Client: Which surface of the target does this minibinder cover? The target is an HTH arsR-type domain-containing protein from the Patescibacteria group.

Target: MLMLKRCGVKIVDFMMTMGKFDRKDVESILDVSPATAKRLIQSLIKTRLIKQERMGSKDIFYMLNI

Starting binder: MNKEIENILREIKKLIIDGASEDTIEEEMIKLNELVAELFKKGEISSEETRKILNAQIFLTAIDLEVDDKEAKKKESREVLEYVFN

Modelled complex:
């Protein structure tokens, strides 16, 4: 309940508006620990909801897979 | 809302509550994603419906990962589905 109220429907809207996001964005918006954000991102990649991209040698970001 | 999408979401909720394996839940999530993409391309679901379903997938995954108490899982997942279906 608090998770849904706190985040509402805005996580997907944020992802679509920004075009790309990183783990810190997930931590911020959902108010979850770094460990949980990492696990969530890994799960969303496995289910093909998001994909990982690299920019340069060290910059990792994610995008909606729609 | 499309009945097949509804059925898959209810199955995912049940799997999360029952403590099914990560692989089992992920298979249902993949199935849902593929159906949503197909229906959206055909124009059979709206942009707004698609966003609600994607938000639901994210919240259900977070509930599976963070909520340990079975009764809390039931309550939180029920509220997610109510959001999607209304």
């Amino acid at each position: 309940m608090l998770m849904l109220k706190r985040c509402g429907v805005k996580i997907v809207d944020f992802m679509m508006t920004m075009g790309k996001f990183d783990r810190k964005d997930v931590e911020s918006i959902l108010d979850v620990s770094p460990a949980t954000a990492k696990r969530l991102i890994q799960s969303l990649i496995k289910t093909r909801l998001i994909k990982q991209e690299r920019m340069g040698s060290k910059d990792i970001f994610y995008m909606l897979n729609i | 809302m499309n009945k097949e999408i509804e059925n898959i979401l209810r199955e995912i909720k049940k799997l999360i509550i029952d403590g099914a394996s990560e692989d089992t839940i992920e298979e249902e999530m993949i199935k849902l994603n593929e159906l949503v993409a197909e229906l959206f391309k055909k124009g059979e679901i709206s942009s707004e419906e698609t966003r609600k379903i994607l938000n639901a997938q994210i919240f259900l995954t977070a509930i599976d990962l963070e909520v340990d108490d079975k009764e809390a899982k039931k309550k939180e997942s029920r509220e997610v589905l109510e959001y999607v279906f209304n």

Consultant: A largely hydrophobic patch with charged edges. The binder's third helix lies across target V12, M15, L40, L44 and L49, its second meets target K46, T47 and R48, and its fourth reaches the target's N-terminus. All structures and binding outcomes here are computed predictions, not measurements.

Client: True or false: the binder swaps M29->H, R51->W and Y83->M would boost affinity.

Consultant: False; predicted affinity goes down. Tryptophan at 51 rests against target V12 and M16 but cannot replace arginine's salt bridge to D13. Binder M83 loses the tyrosine's contact with target V9, while H29 still touches target T47. Either loss could matter, and the start remains the working design.

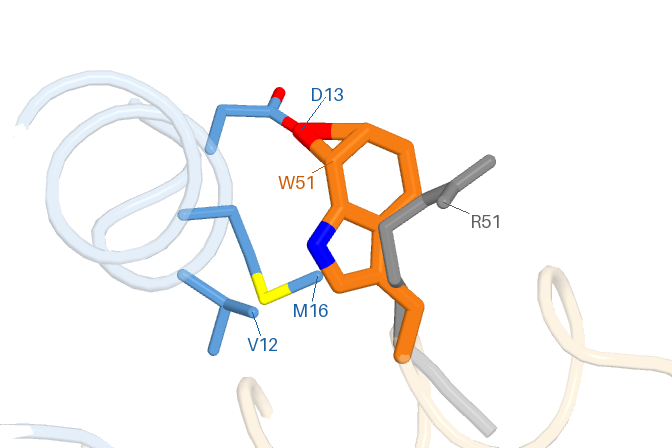
Binder R51->W beside target V12, D13 and M16, with the old side chain gray, the new one orange and target residues blue. Only one of the repeated predictions is pictured each time, with dashes for its possible hydrogen bonds; the description keeps to bonds found in a majority of the models.

Client: What is the expected outcome of L65->K with E66->D?

Consultant: Binding is likely impaired. Binder L65 lies against target R39 and L40, and binder E66 hydrogen-bonds to target T36. In the candidate, the binder shifts and the new residues touch target M1 and L2 instead. Lysine may be a poor neighbor for the target's positive R39, though neither swap is tested alone.

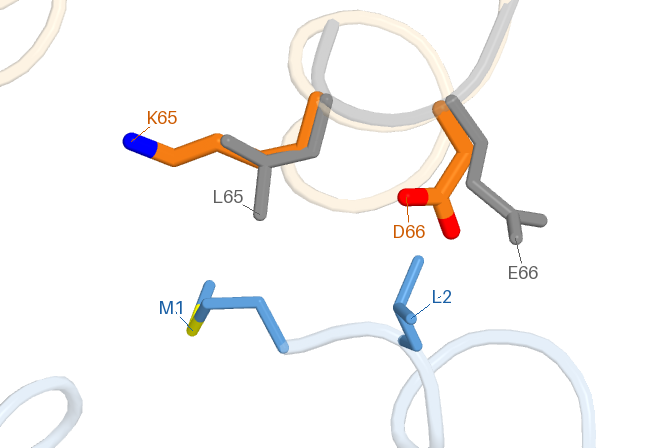
Binder E66->D and L65->K near target M1 and L2, with the old binder laid onto the new pose.

Client: Do E26->R, Q57->R and E76->D give the target a stronger partner?

Consultant: No, a weaker one is predicted. Binder R57 gains a hydrogen bond to target T47, but reversing the charge at 26 removes the salt bridge to target K46. The shorter D76 also drops a hydrogen bond to the backbone of target M1. The losses may outweigh the gain.

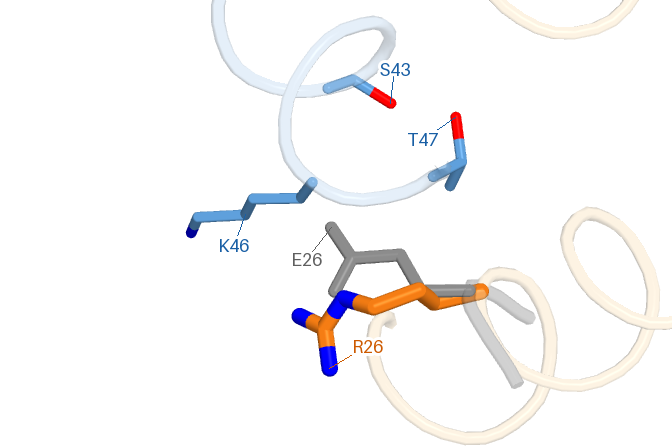
Binder E26->R beside target S43, K46 and T47.

Client: How does a candidate with M29->F, L54->E and N55->F compare with the working design?

Consultant: It falls short in predicted affinity. Binder F29 keeps the contact with target T47, but phenylalanine at 55 cannot make asparagine's hydrogen bond to the backbone of target V12. Binder E54 leaves V12 and sets a charge against target L49 and L64, a setting that probably suits leucine better.

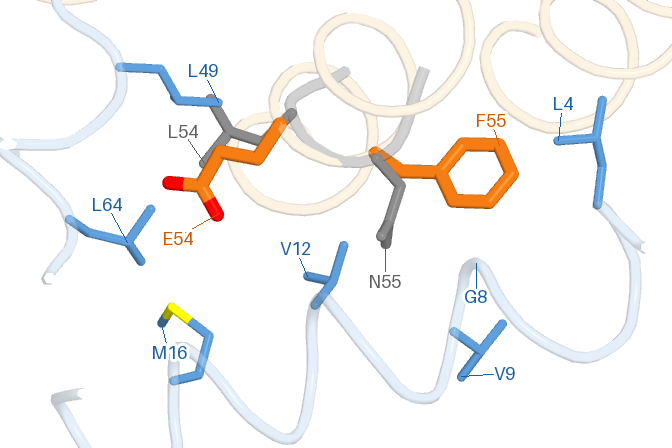
Binder N55->F and L54->E among target residues including G8, V12, L49 and L64.

Client: Is R51->K with A62->E a gain-of-affinity change?

Consultant: Yes, predicted affinity improves. Binder K51 preserves the salt bridge to target D13 and the contact with M16. Where alanine at 62 touches target M3, glutamate forms a salt bridge with target R6. That added pairing is a plausible cause, although the swaps come together. Both enter the working design.

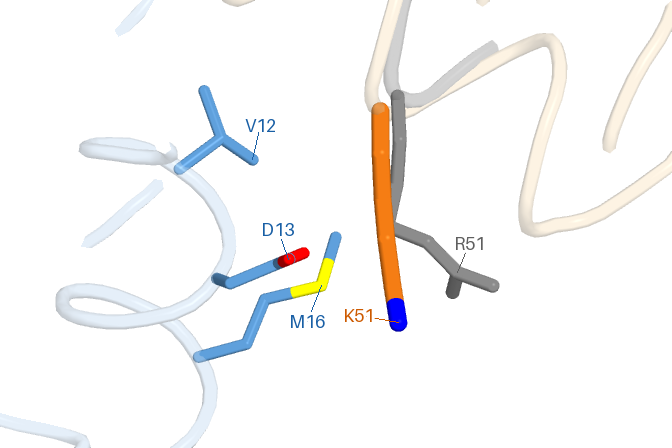
Binder R51->K beside target V12, D13 and M16.

Client: True or false: T61->Y with E62->F would raise affinity.

Consultant: False; computed affinity drops sharply. Binder F62 trades the salt bridge to target R6 for contact with L30 and L40. Threonine at 61 fits against target L40 and L44, whereas tyrosine leaves L44 and reaches S43 and the backbone of R39. The binder shifts, perhaps to accommodate two bulky rings.

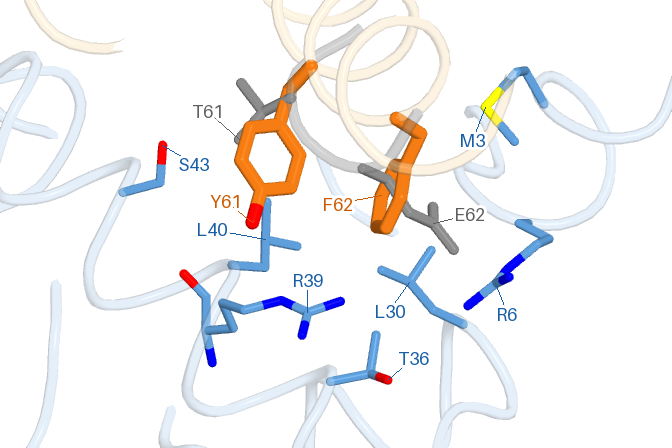
Binder E62->F and T61->Y among target residues including R6, L30, R39, L40 and S43.

Client: What should I expect from I30->W with V80->F?

Consultant: Binding is likely much impaired. Binder W30 keeps isoleucine's contact with target R48 but loses T47, and position 80 moves from target M3 to K5. The binder repositions, breaking its N33 hydrogen bond to target T47 and its E34 salt bridge to target R48. One or both rings may be too large for the original fit.

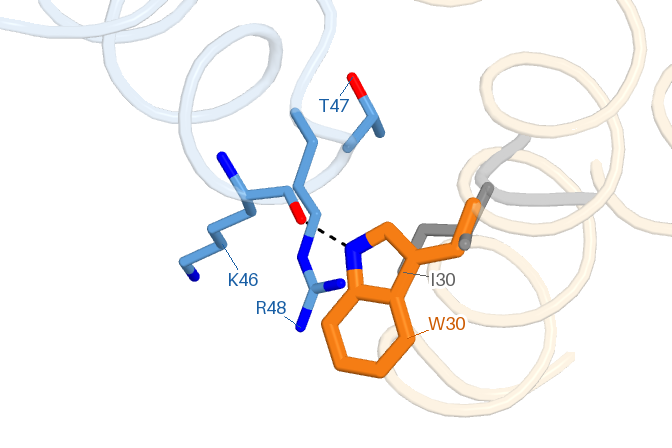
Binder I30->W beside target K46, T47 and R48.

Client: Would I25->V, S47->K and E76->Y make a stronger partner?

Consultant: Yes, a stronger one is predicted. Glutamate at 76 touches target L2 and M3 in the working design; tyrosine lies against M1 and M3 and hydrogen-bonds to the M1 backbone. Binder V25 makes no lasting contact and K47 only grazes target M16, so a ring nestled against methionines is the likeliest explanation, though unproven. All three swaps carry forward.

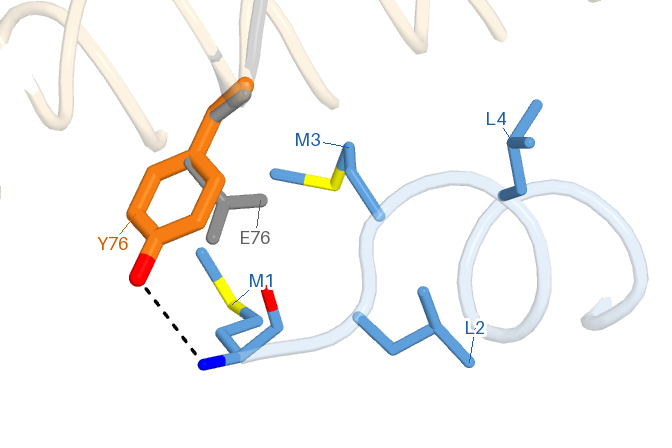
Binder E76->Y beside target M1, L2, M3 and L4.

Client: How does I30->A with E34->D compare with this working design?

Consultant: It matches it closely in predicted affinity. Alanine still touches target T47, and aspartate keeps the salt bridge to target R48, although binder E26 loses contact with target K46. This edge seems to tolerate shorter side chains. Neither swap is kept.

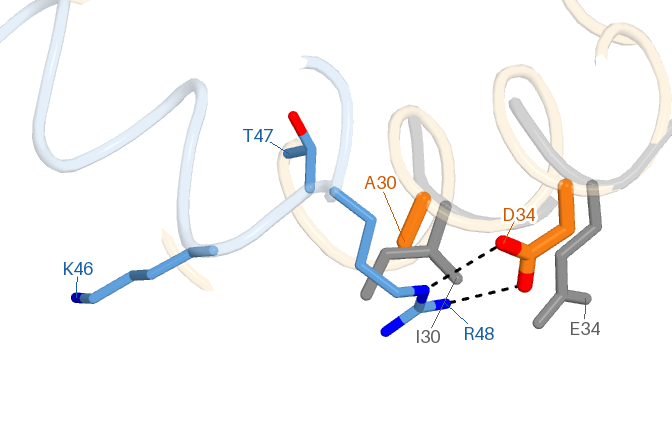
Binder I30->A and E34->D beside target K46, T47 and R48.

Client: Does I30->A gain affinity when paired with K74->E?

Consultant: No, modelled affinity is about unchanged. Alanine again preserves the contact with target T47, and binder position 74 has no steady contact with either charge. A salt bridge forms between binder E26 and target K46 while the one between binder E34 and target R48 disappears, possibly an even trade. The working design stands.

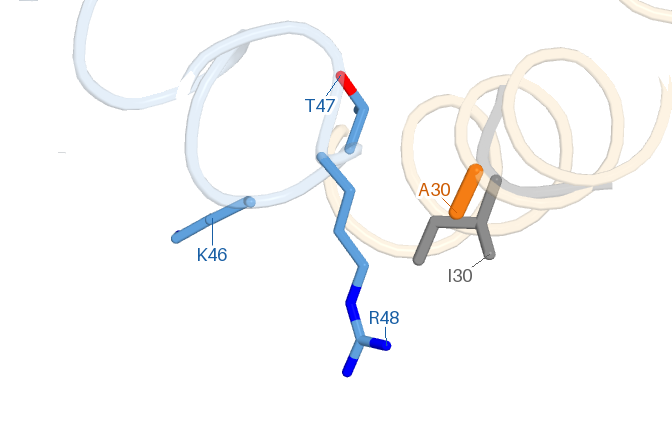
Binder I30->A beside target K46, T47 and R48.

Client: True or false: I17->V, E34->D and L60->F would increase affinity.

Consultant: False; predicted affinity falls. Binder D34 still pairs with target R48, and positions 17 and 60 have no steady target contact before or after. Elsewhere, binder L54, I58 and F59 lose touch with target I66, L49 and R6, respectively. The swapped residues' own contacts don't explain the result.

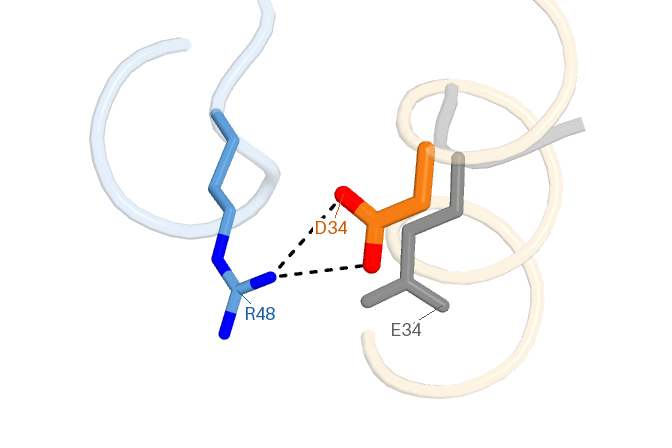
Binder E34->D beside target R48.

Client: What is the expected result of I58->L with Y83->F?

Consultant: Binding is likely far weaker. Binder I58 sits among target I11, M15, L40, L44 and L49; leucine retains L40 and L44 and picks up G8, but loses the rest. Removing the hydroxyl at 83 costs a hydrogen bond to the backbone of target C7, leaving the ring just brushing V9. Both swaps look conservative, yet shape or a single hydroxyl can apparently matter greatly.

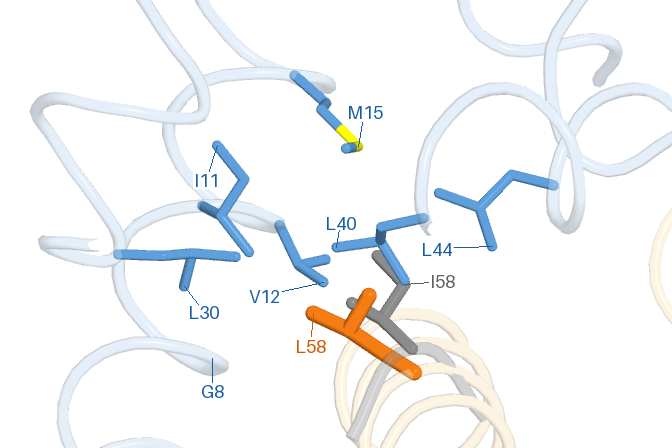
Binder I58->L among target residues including G8, I11, M15, L40 and L44.

Client: Do K51->E and L65->M give the target a stronger partner?

Consultant: No, a much weaker one is predicted. Binder E51 stays beside target V12, D13 and M16, but the salt bridge becomes a meeting of two negative charges. Binder M65 keeps leucine's contacts with target R39 and adds L40, so repulsion at 51 is the more likely cause. Binder E66 also loses its hydrogen bond to target T36.

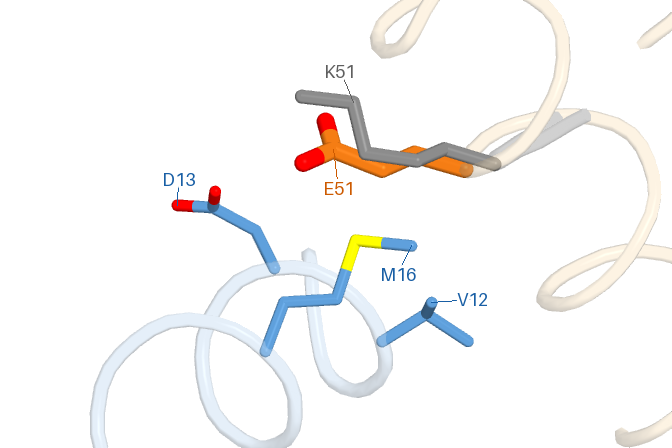
Binder K51->E beside target V12, D13 and M16.

Client: How does the candidate with E62->D and E79->R compare?

Consultant: It falls far short in computed affinity. Binder D62 keeps its charge but leaves target R6 for M1 and L2, suggesting that the salt bridge needs glutamate's reach. Binder E79 touches target M3 and L4 and hydrogen-bonds to the M3 backbone, whereas arginine hardly meets M3. Either swap could be responsible.

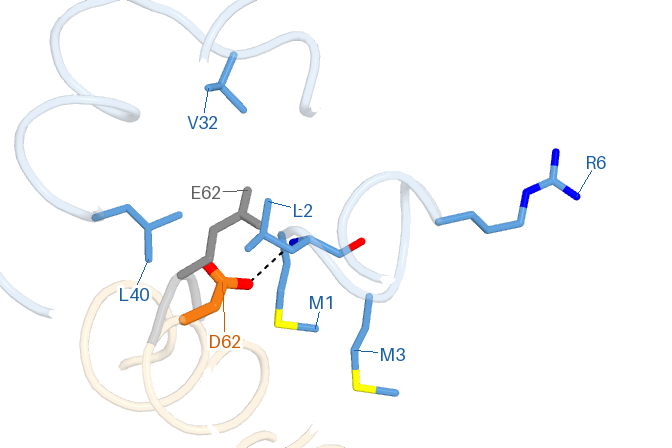
Binder E62->D among target residues including M1, L2 and R6.

Client: Is the combination of K51->R, Y76->E and V80->M a gain in affinity?

Consultant: No, it greatly reduces predicted affinity. Arginine keeps the salt bridge to target D13 but not lysine's packing against V12 and M16. Binder E76 and M80 give up their predecessors' hold on target M1, M3 and C7, and the binder shifts. Since R51 and E76 both occur in the start, the size of the drop may reflect M80 or the combination.

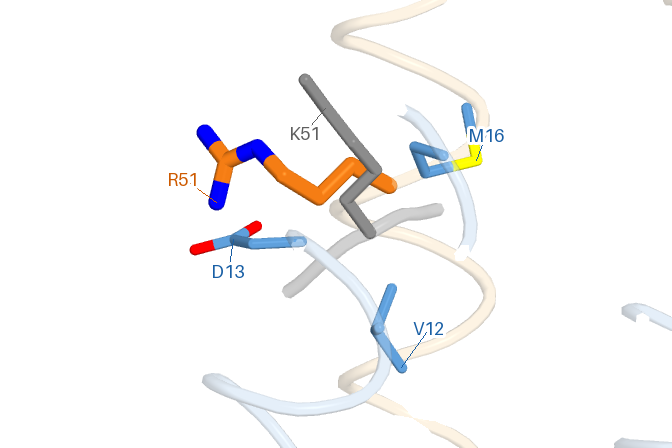
Binder K51->R beside target V12, D13 and M16.

Client: True or false: I30->A, E34->D and I58->V would boost affinity.

Consultant: False; predicted affinity stays about level, so none is kept. Binder A30 and D34 again hold target T47 and R48. Valine at 58 retains target I11, L40 and L44 while losing M15 and L49. Like isoleucine, and unlike leucine, it branches next to the backbone, which may suit this pocket, though the leucine candidate also alters position 83.

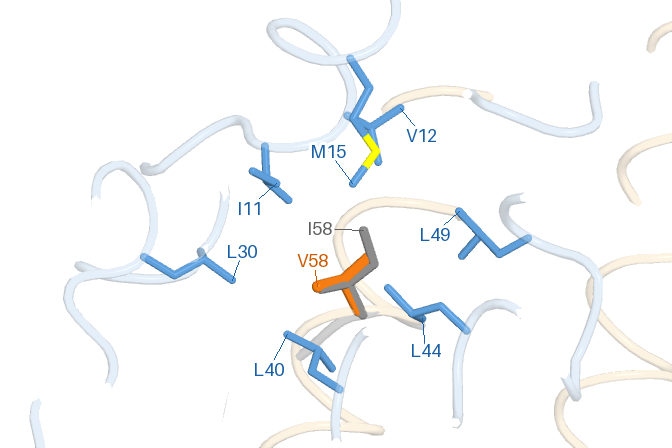
Binder I58->V among target residues including I11, M15, L40, L44 and L49.

Client: Which design comes out best overall?

Consultant: The one carrying I25->V, S47->K, R51->K, A62->E and E76->Y. It is predicted to bind far better than the start, with a confidently modelled interface.

Final binder: MNKEIENILREIKKLIIDGASEDTVEEEMIKLNELVAELFKKGEISKEETKKILNAQIFLTEIDLEVDDKEAKKKYSREVLEYVFN

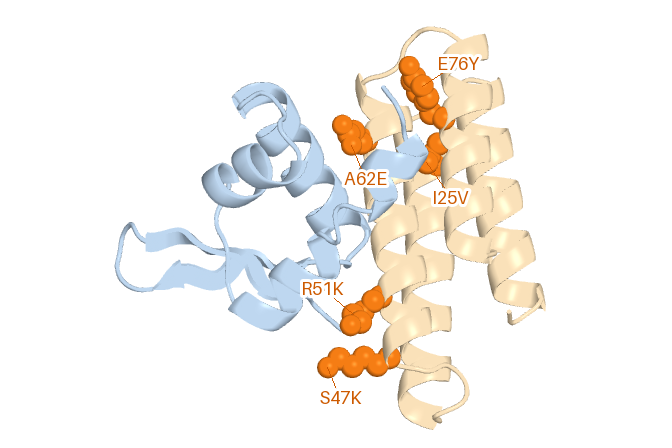
The final complex, with the target pale blue, the binder pale orange and side chains that differ from the start as orange spheres.

Client: So what does this target want from a binder?

Consultant: The predictions favor a hydrophobic center on the third helix, with binder L54, F59 and a beta-branched residue at 58, plus N55 to bond with the backbone of target V12. Around it they favor complementary charges: lysine at 51 for target D13, glutamate at 62 for target R6, and either acid at 34 for target R48. On the fourth helix, they favor tyrosines at 76 and 83, bonding to the backbones of target M1 and C7, with binder E79 and V80 against target M3.

They tolerate alanine at binder position 30, but disfavor candidates with bulky rings at 30, 55, 61, 62 or 80, acids at 51 or 54, a shorter acid at 62, or positive charges at 26, 65 or 79. Because every candidate combines swaps, each preference for a single position remains an inference.